Scientist: The target is a GntR family transcriptional regulator from Pseudonocardia: MARAPLARAAGRSTALVLAELRRAISQGDLAPGEQIRQQLWADRIGVSRPPLREALEILTTEGLVVHGVNQGYFVTRFSRDEMQQLYTMRLLLEQEALTSLRWPDENRLAEFEEQVRGIEEHALAGRPDIAMQGLSDLYIGIYQLCGRHLIVDEIQRLWIKTTAYRSLSFDIMRDPAASGRRLRGILELLREHDLDALRETLLHPTIRGKLGTAVPDVAHHEQGDDGRVVAS

The starting binder is a nanobody: EVQLVESGGGLVQPGRSLTLSCAASGFTVRLYFMGWYRQAPGKQRELVAAIFREYIEYADSVKGRFTISRDNAKNSIYLQMNSLRPEDTALYYCAREGLRSWTSSGSVWGQGTQVTVSS

Backbone model:
Amino acid sequence: MARAPLARAAGRSTALVLAELRRAISQGDLAPGEQIRQQLWADRIGVSRPPLREALEILTTEGLVVHGVNQGYFVTRFSRDEMQQLYTMRLLLEQEALTSLRWPDENRLAEFEEQVRGIEEHALAGRPDIAMQGLSDLYIGIYQLCGRHLIVDEIQRLWIKTTAYRSLSFDIMRDPAASGRRLRGILELLREHDLDALRETLLHPTIRGKLGTAVPDVAHHEQGDDGRVVAS
Amino acid sequence: EVQLVESGGGLVQPGRSLTLSCAASGFTVRLYFMGWYRQAPGKQRELVAAIFREYIEYADSVKGRFTISRDNAKNSIYLQMNSLRPEDTALYYCAREGLRSWTSSGSVWGQGTQVTVSS
Repeated sequence: MARAPLARAAGRSTALVLAELRRAISQGDLAPGEQIRQQLWADRIGVSRPPLREALEILTTEGLVVHGVNQGYFVTRFSRDEMQQLYTMRLLLEQEALTSLRWPDENRLAEFEEQVRGIEEHALAGRPDIAMQGLSDLYIGIYQLCGRHLIVDEIQRLWIKTTAYRSLSFDIMRDPAASGRRLRGILELLREHDLDALRETLLHPTIRGKLGTAVPDVAHHEQGDDGRVVAS
Repeated sequence: EVQLVESGGGLVQPGRSLTLSCAASGFTVRLYFMGWYRQAPGKQRELVAAIFREYIEYADSVKGRFTISRDNAKNSIYLQMNSLRPEDTALYYCAREGLRSWTSSGSVWGQGTQVTVSS
């Protein structure tokens, strides 16, 4: 299957730079605390410095990047306590979204199923960045069922902040078929209106436990015991 | 303590039928994706069938011949294997792939039961 080309907007590439920097951070090519060298990344992406700087400003506003006075831009680094606070906030907001969830009809469920199929296809085809983005979009889409955009917007901001620290519980690349089945299980819970099971699945306490005891350092990404539970 | 105990394997002639059973303890099978996997010598483990609530999935190689089912009262799942072929020879595992997984890939595995299809 042929892949669509990237954005065609020549020289006006802030969206392209955002996508590439988010991908690099989510995949560990840029680790927490690492300097984002502007000229290197402008050259690598094939853009001039203005769209790169604009993208960095956007990422700074989102909290994924920090600007160090006289030192440039760095991927945000959180302490263990700060990460636990971020996941606590996610838990509270995501639980509120689920509590006020409006159950989808069969047409909406079919749309979710198509999203799951796409995630699985990209993971099987060796495209982890696209699969991971699809997974995030799916979860945000489920929370959007609550119809409360201020809550969902904040959930999404918290998901972005934790991008570099996501647990391998969403390691769709290690077992794409099993991950796809888990996602389809979520759709079955939506179809059955099983709120308790949705809470157990989407708000799993083990995610917070893993972060409280062993927050993965991106520098240790190579360790082999990464098939663990659903992460943030 | 979570356990999965498979039974029902054995040596059978091609074309015959066999029923595998998996008894679960320490958790409720209805709350998790449950599945049968198989691994032939020298090959990768592959999904045979999976079940969660009303969702059922089969590998293409067994569709129409194998049927997965769940008995909530006995906290068990089953695999009815009809029209067995030599290619179905493998060690069959029961597995839990729960929506609430907190371990590697989210799976808990039984010890396996051998199915050998041979004249």

Where do they meet?

Colleague: Along a mostly helical, highly charged surface. Numbering each chain sequentially, binder F33, Y37, L47, E57 and E97 surround target R181. Binder F52 and Y55 lie against target E188, while binder R30, R53 and R100 reach the target's acidic E192, D194 and E200. These structures and all effects on binding come from a model, with nothing measured experimentally.

Scientist: Binder E54, in CDR2, only grazes target E188 and E192. What does E54→S do?

Colleague: Predicted affinity increases, and this mutant becomes the parent sequence. Serine has the same marginal contacts, so the benefit probably comes from removing a negative charge beside two others.

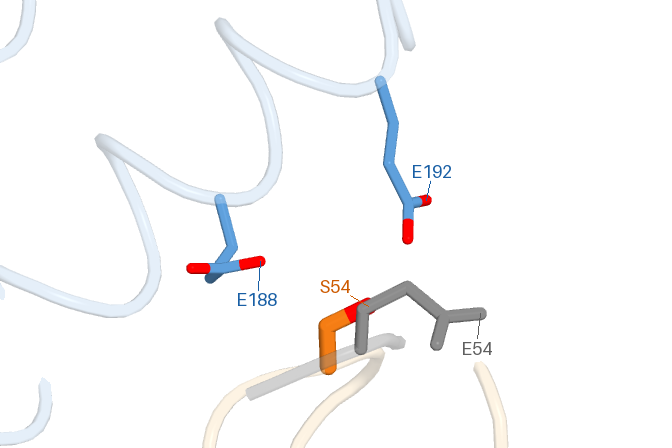
E54→S beside target E188 and E192, with the old side chain gray, the new one orange and target residues blue. In every panel, a dashed line is a polar contact in that particular model; the text follows the consensus of the predictions, so the two can differ.

Scientist: And S104→T in CDR3, where serine brushes target D171?

Colleague: Predicted binding is about the same, so serine stays. Threonine makes no lasting contact, suggesting its extra methyl has little to do.

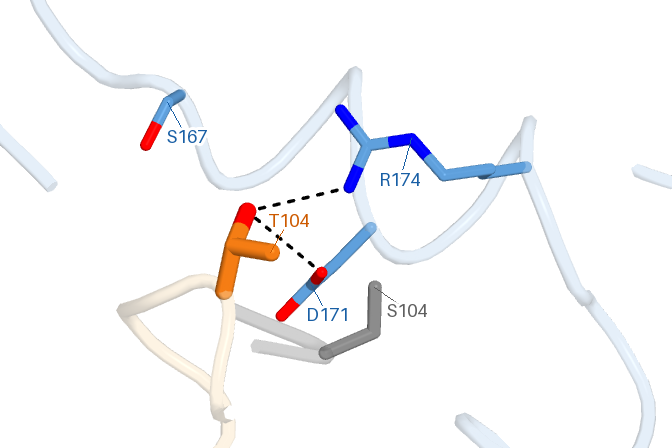
S104→T near target S167, D171 and R174, with the old binder overlaid on the new pose.

Scientist: In CDR2, R53 rests against target E192 and forms salt bridges with it and D194. What about R53→K?

Colleague: It is predicted to weaken binding. Lysine keeps the D194 bridge and meets target L189, but loses E192. The pose shifts, and binder R30, F52 and R100 lose contacts with target E192, E188 and T201, respectively. Arginine's broader charged group may be needed to span both acids.

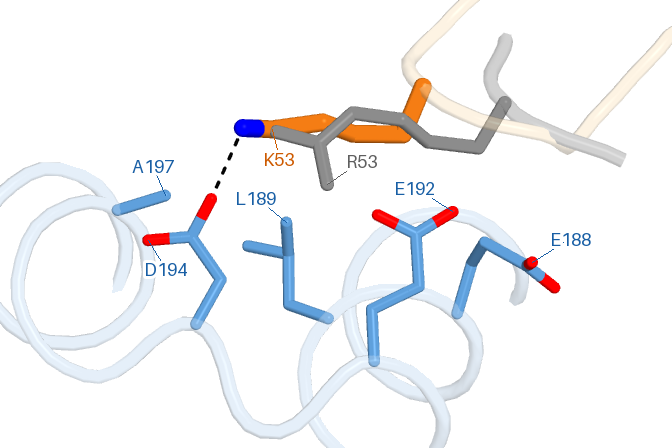
R53→K among target E188, L189, E192, D194 and A197.

Scientist: The backbone of G98, in CDR3, hydrogen-bonds to target R182. How does G98→D fare?

Colleague: Predicted binding is stronger, and D98 joins the parent sequence. Aspartate itself hardly reaches R182, but the binder repositions: its S101 backbone now bonds to R182, L47 meets target R181, and W102 meets target F170. That rearrangement, perhaps helped by attraction to the arginine, may explain the gain.

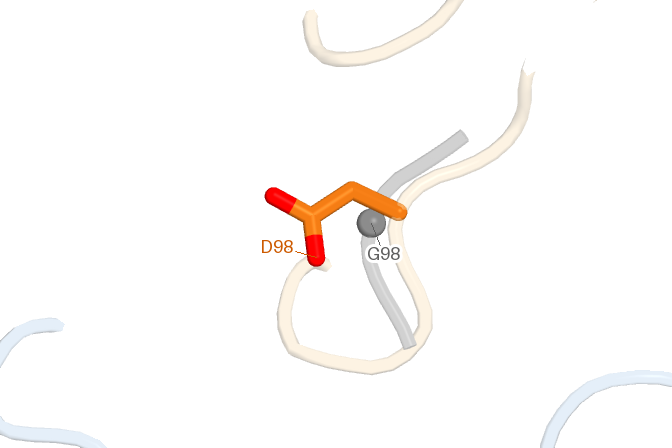
Close-up of G98→D in the binder.

Scientist: Then what about S101→Q, given that backbone bond to target R182?

Colleague: Predicted affinity hardly moves, so S101 remains. The bond survives, plausibly because it needs no particular side chain, though binder W102 loses touch with target S179.

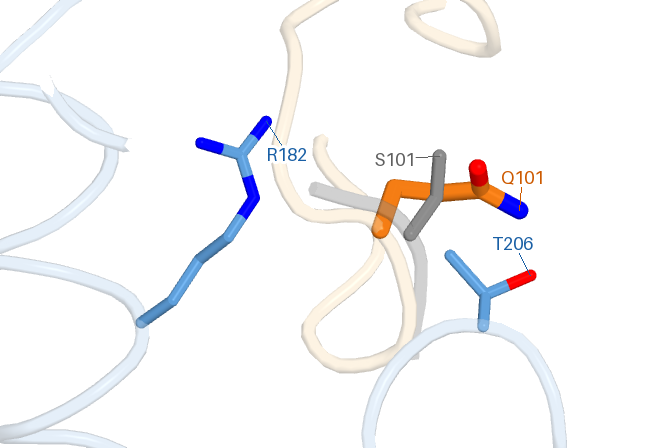
S101→Q near target R182 and T206.

Scientist: In CDR1, F33 lies against target R181. What happens with F33→E?

Colleague: The mutant is far less likely to bind, by the model, and has no reliable pose. An acid might seem to suit arginine, but this position probably needs nonpolar surface against it. Binder E57 and E97 already supply opposite charges.

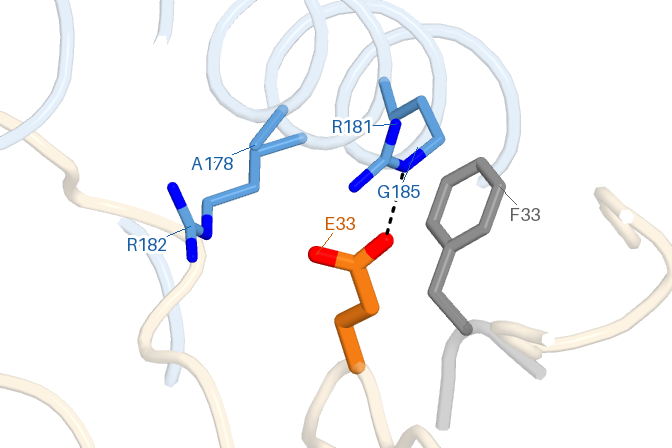
F33→E near target A178, R181, R182 and G185.

Scientist: F52, in CDR2, covers target G185, E188 and L189. What of F52→N?

Colleague: Predicted affinity decreases sharply, and the binder cannot be placed with confidence. Glycine leaves room on the helix for a broad ring beside leucine, a space that small, polar asparagine presumably fills poorly.

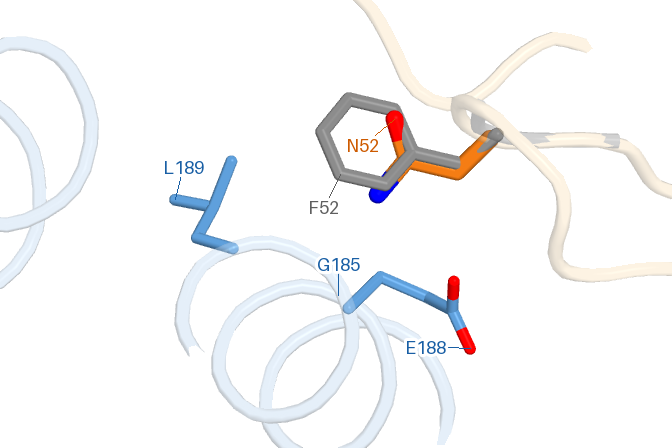
F52→N overlaid on the earlier pose, beside target G185, E188 and L189.

Scientist: And T103→V? This CDR3 threonine just skims target R182 and K210.

Colleague: There is little change in predicted binding, and T103 is kept. Valine settles against target S169, apparently an even trade between similarly sized residues.

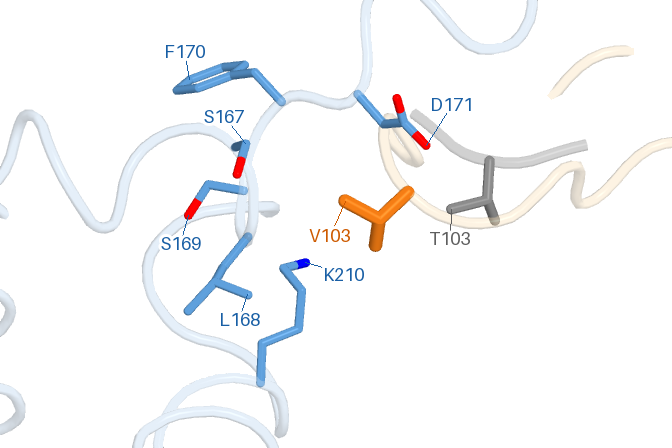
T103→V near target S167 through D171 and K210.

Scientist: Back at F33, with its ring against target R181, what does F33→D do?

Colleague: Predicted binding is much weaker, with no dependable pose. As with glutamate, the likely cost is lost nonpolar packing and crowded negative charge.

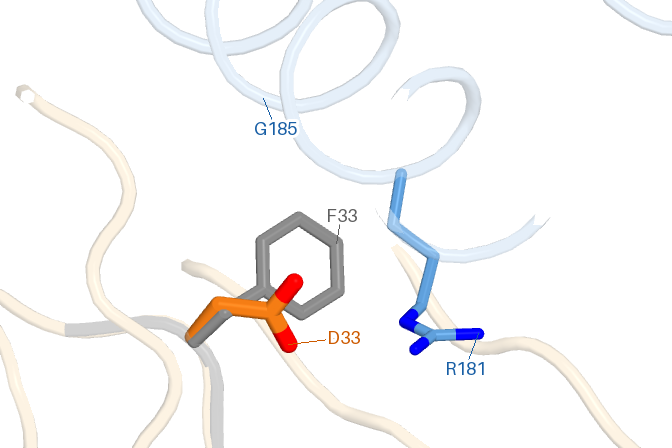
F33→D overlaid on the earlier pose, beside target R181 and G185.

Scientist: E97, in CDR3, forms a salt bridge with target R181. How about E97→D?

Colleague: Predicted affinity holds roughly level, and E97 stays. The shorter acid loses steady contact, so this bridge seems dispensable, perhaps because binder E57 also pairs with R181.

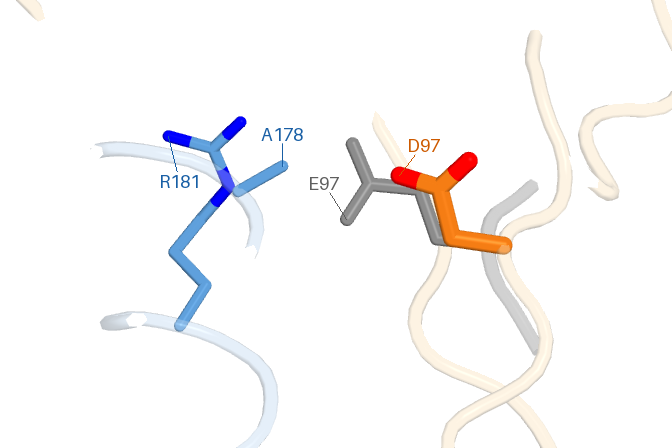
E97→D near target A178 and R181.

Scientist: Binder S54 sits at the fringe of target E188 and E192. What follows from S54→Y?

Colleague: Predicted affinity decreases. Yet tyrosine presses on E192, binder R53 gains contact with E188, and binder Y55 hydrogen-bonds to target R184. These added contacts do not explain the decline.

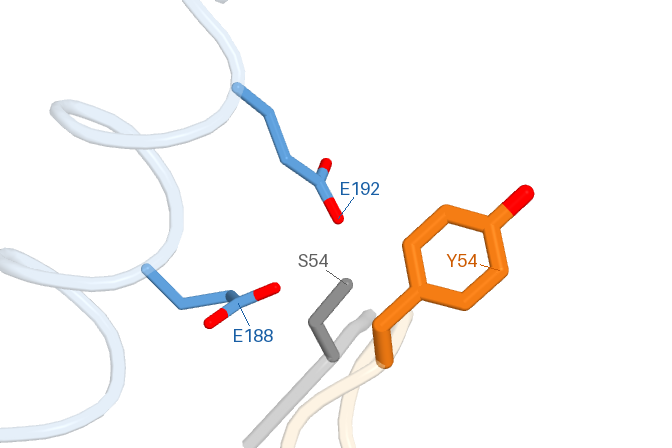
S54→Y beside target E188 and E192.

Scientist: What if F33→W enlarges the ring facing target R181?

Colleague: The mutant is about as likely to bind, by the model, so the parent sequence stands. Tryptophan touches target R181 and G185. It seems to preserve the nonpolar packing without profiting from its bulk.

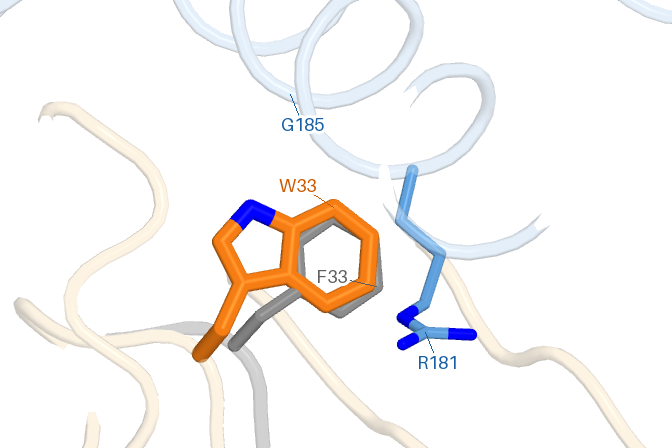
F33→W beside target R181 and G185.

Scientist: And R53→L, at the arginine bridging target E192 and D194?

Colleague: That substitution is predicted to weaken binding greatly, leaving no trustworthy pose. Leucine cannot pair with either acid. Given lysine's smaller penalty, both charge and shape appear to matter.

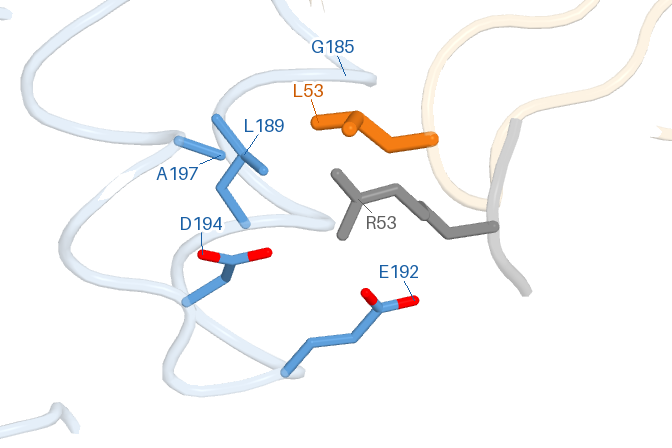
R53→L among target G185, L189, E192, D194 and A197.

Scientist: W102, in CDR3, nestles among target L135, F170, S179, R182, L183 and I207. What does W102→D do?

Colleague: Predicted binding is essentially unchanged, and W102 is retained. Aspartate lies against target D171 instead. The contacts leave it unclear why giving up so much packing costs so little.

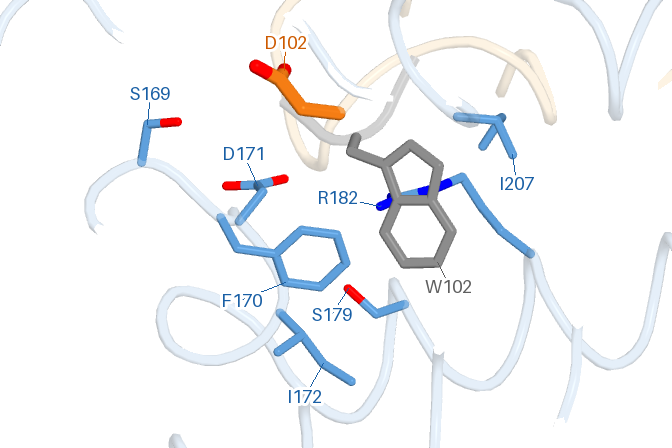
W102→D near target F170, D171, S179, R182 and I207.

Scientist: What about F33→I, replacing the ring on target R181 with a branched chain?

Colleague: It is predicted to strengthen binding and enters the parent sequence. Isoleucine contacts both target R181 and R182. Binder S104 gains a hydrogen bond to target R174, while binder L47 leaves R181. A compact hydrophobe may fit between the arginine stems better than either ring, without the acids' charge.

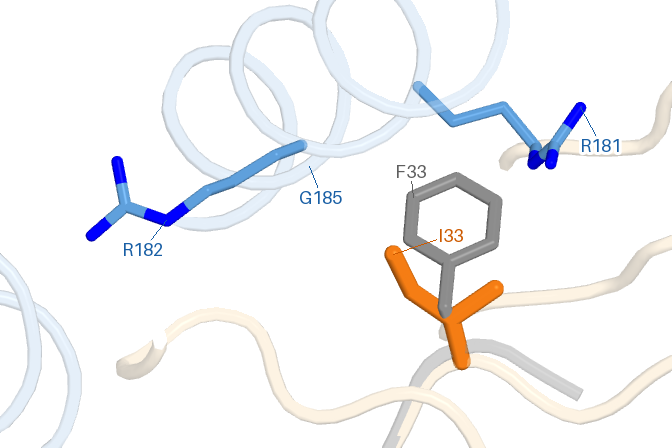
F33→I beside target R181, R182 and G185.

Scientist: L31, in CDR1, has no persistent target contact. And L31→S?

Colleague: Predicted affinity is much the same, so L31 stays. Serine finds no steady partner either. The bond from binder S104 to target R174 disappears, suggesting it contributes little.

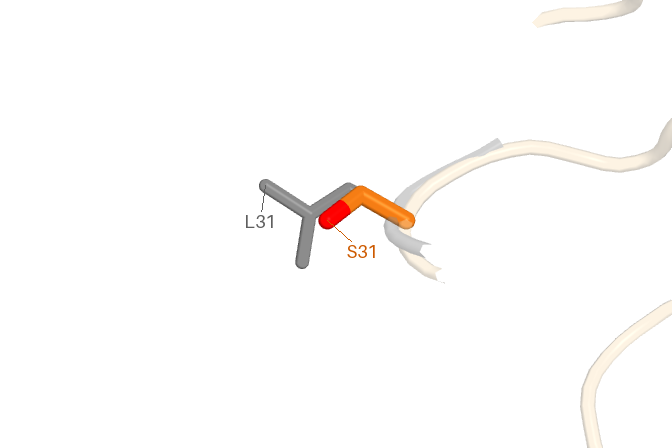
Close-up of L31→S in the binder.

Scientist: Which sequence ranks highest overall?

Colleague: E54→S + G98→D + F33→I, with a confidently modelled interface and far stronger predicted binding than the start: EVQLVESGGGLVQPGRSLTLSCAASGFTVRLYIMGWYRQAPGKQRELVAAIFRSYIEYADSVKGRFTISRDNAKNSIYLQMNSLRPEDTALYYCAREDLRSWTSSGSVWGQGTQVTVSS

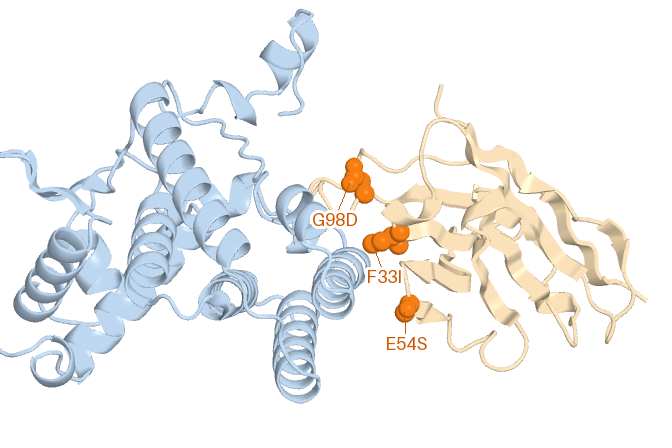
The whole final complex, with the target pale blue, the binder pale orange and side chains differing from the start as orange spheres.

Scientist: So what does this target want from a binder?

Colleague: The predictions favor nonpolar packing along the helix, flanked by complementary charges. They prefer a hydrophobe at binder position 33, with isoleucine the best tried, against target R181 and R182; phenylalanine at 52 over target G185 and L189; and arginine at 53 spanning target E192 and D194. They also favor small, neutral serine at 54 and aspartate at 98, near target R182. Binder R30, Y37, Y55, E57, L99 and R100 make further contacts, though their importance is untested.

The things to avoid, by the model, are acids at 33, asparagine at 52, lysine or leucine at 53, and glutamate or tyrosine at 54. Positions 31, 97 and 101 through 104 tolerate the substitutions tried, even well-packed W102, so a contact alone does not show that a side chain is needed.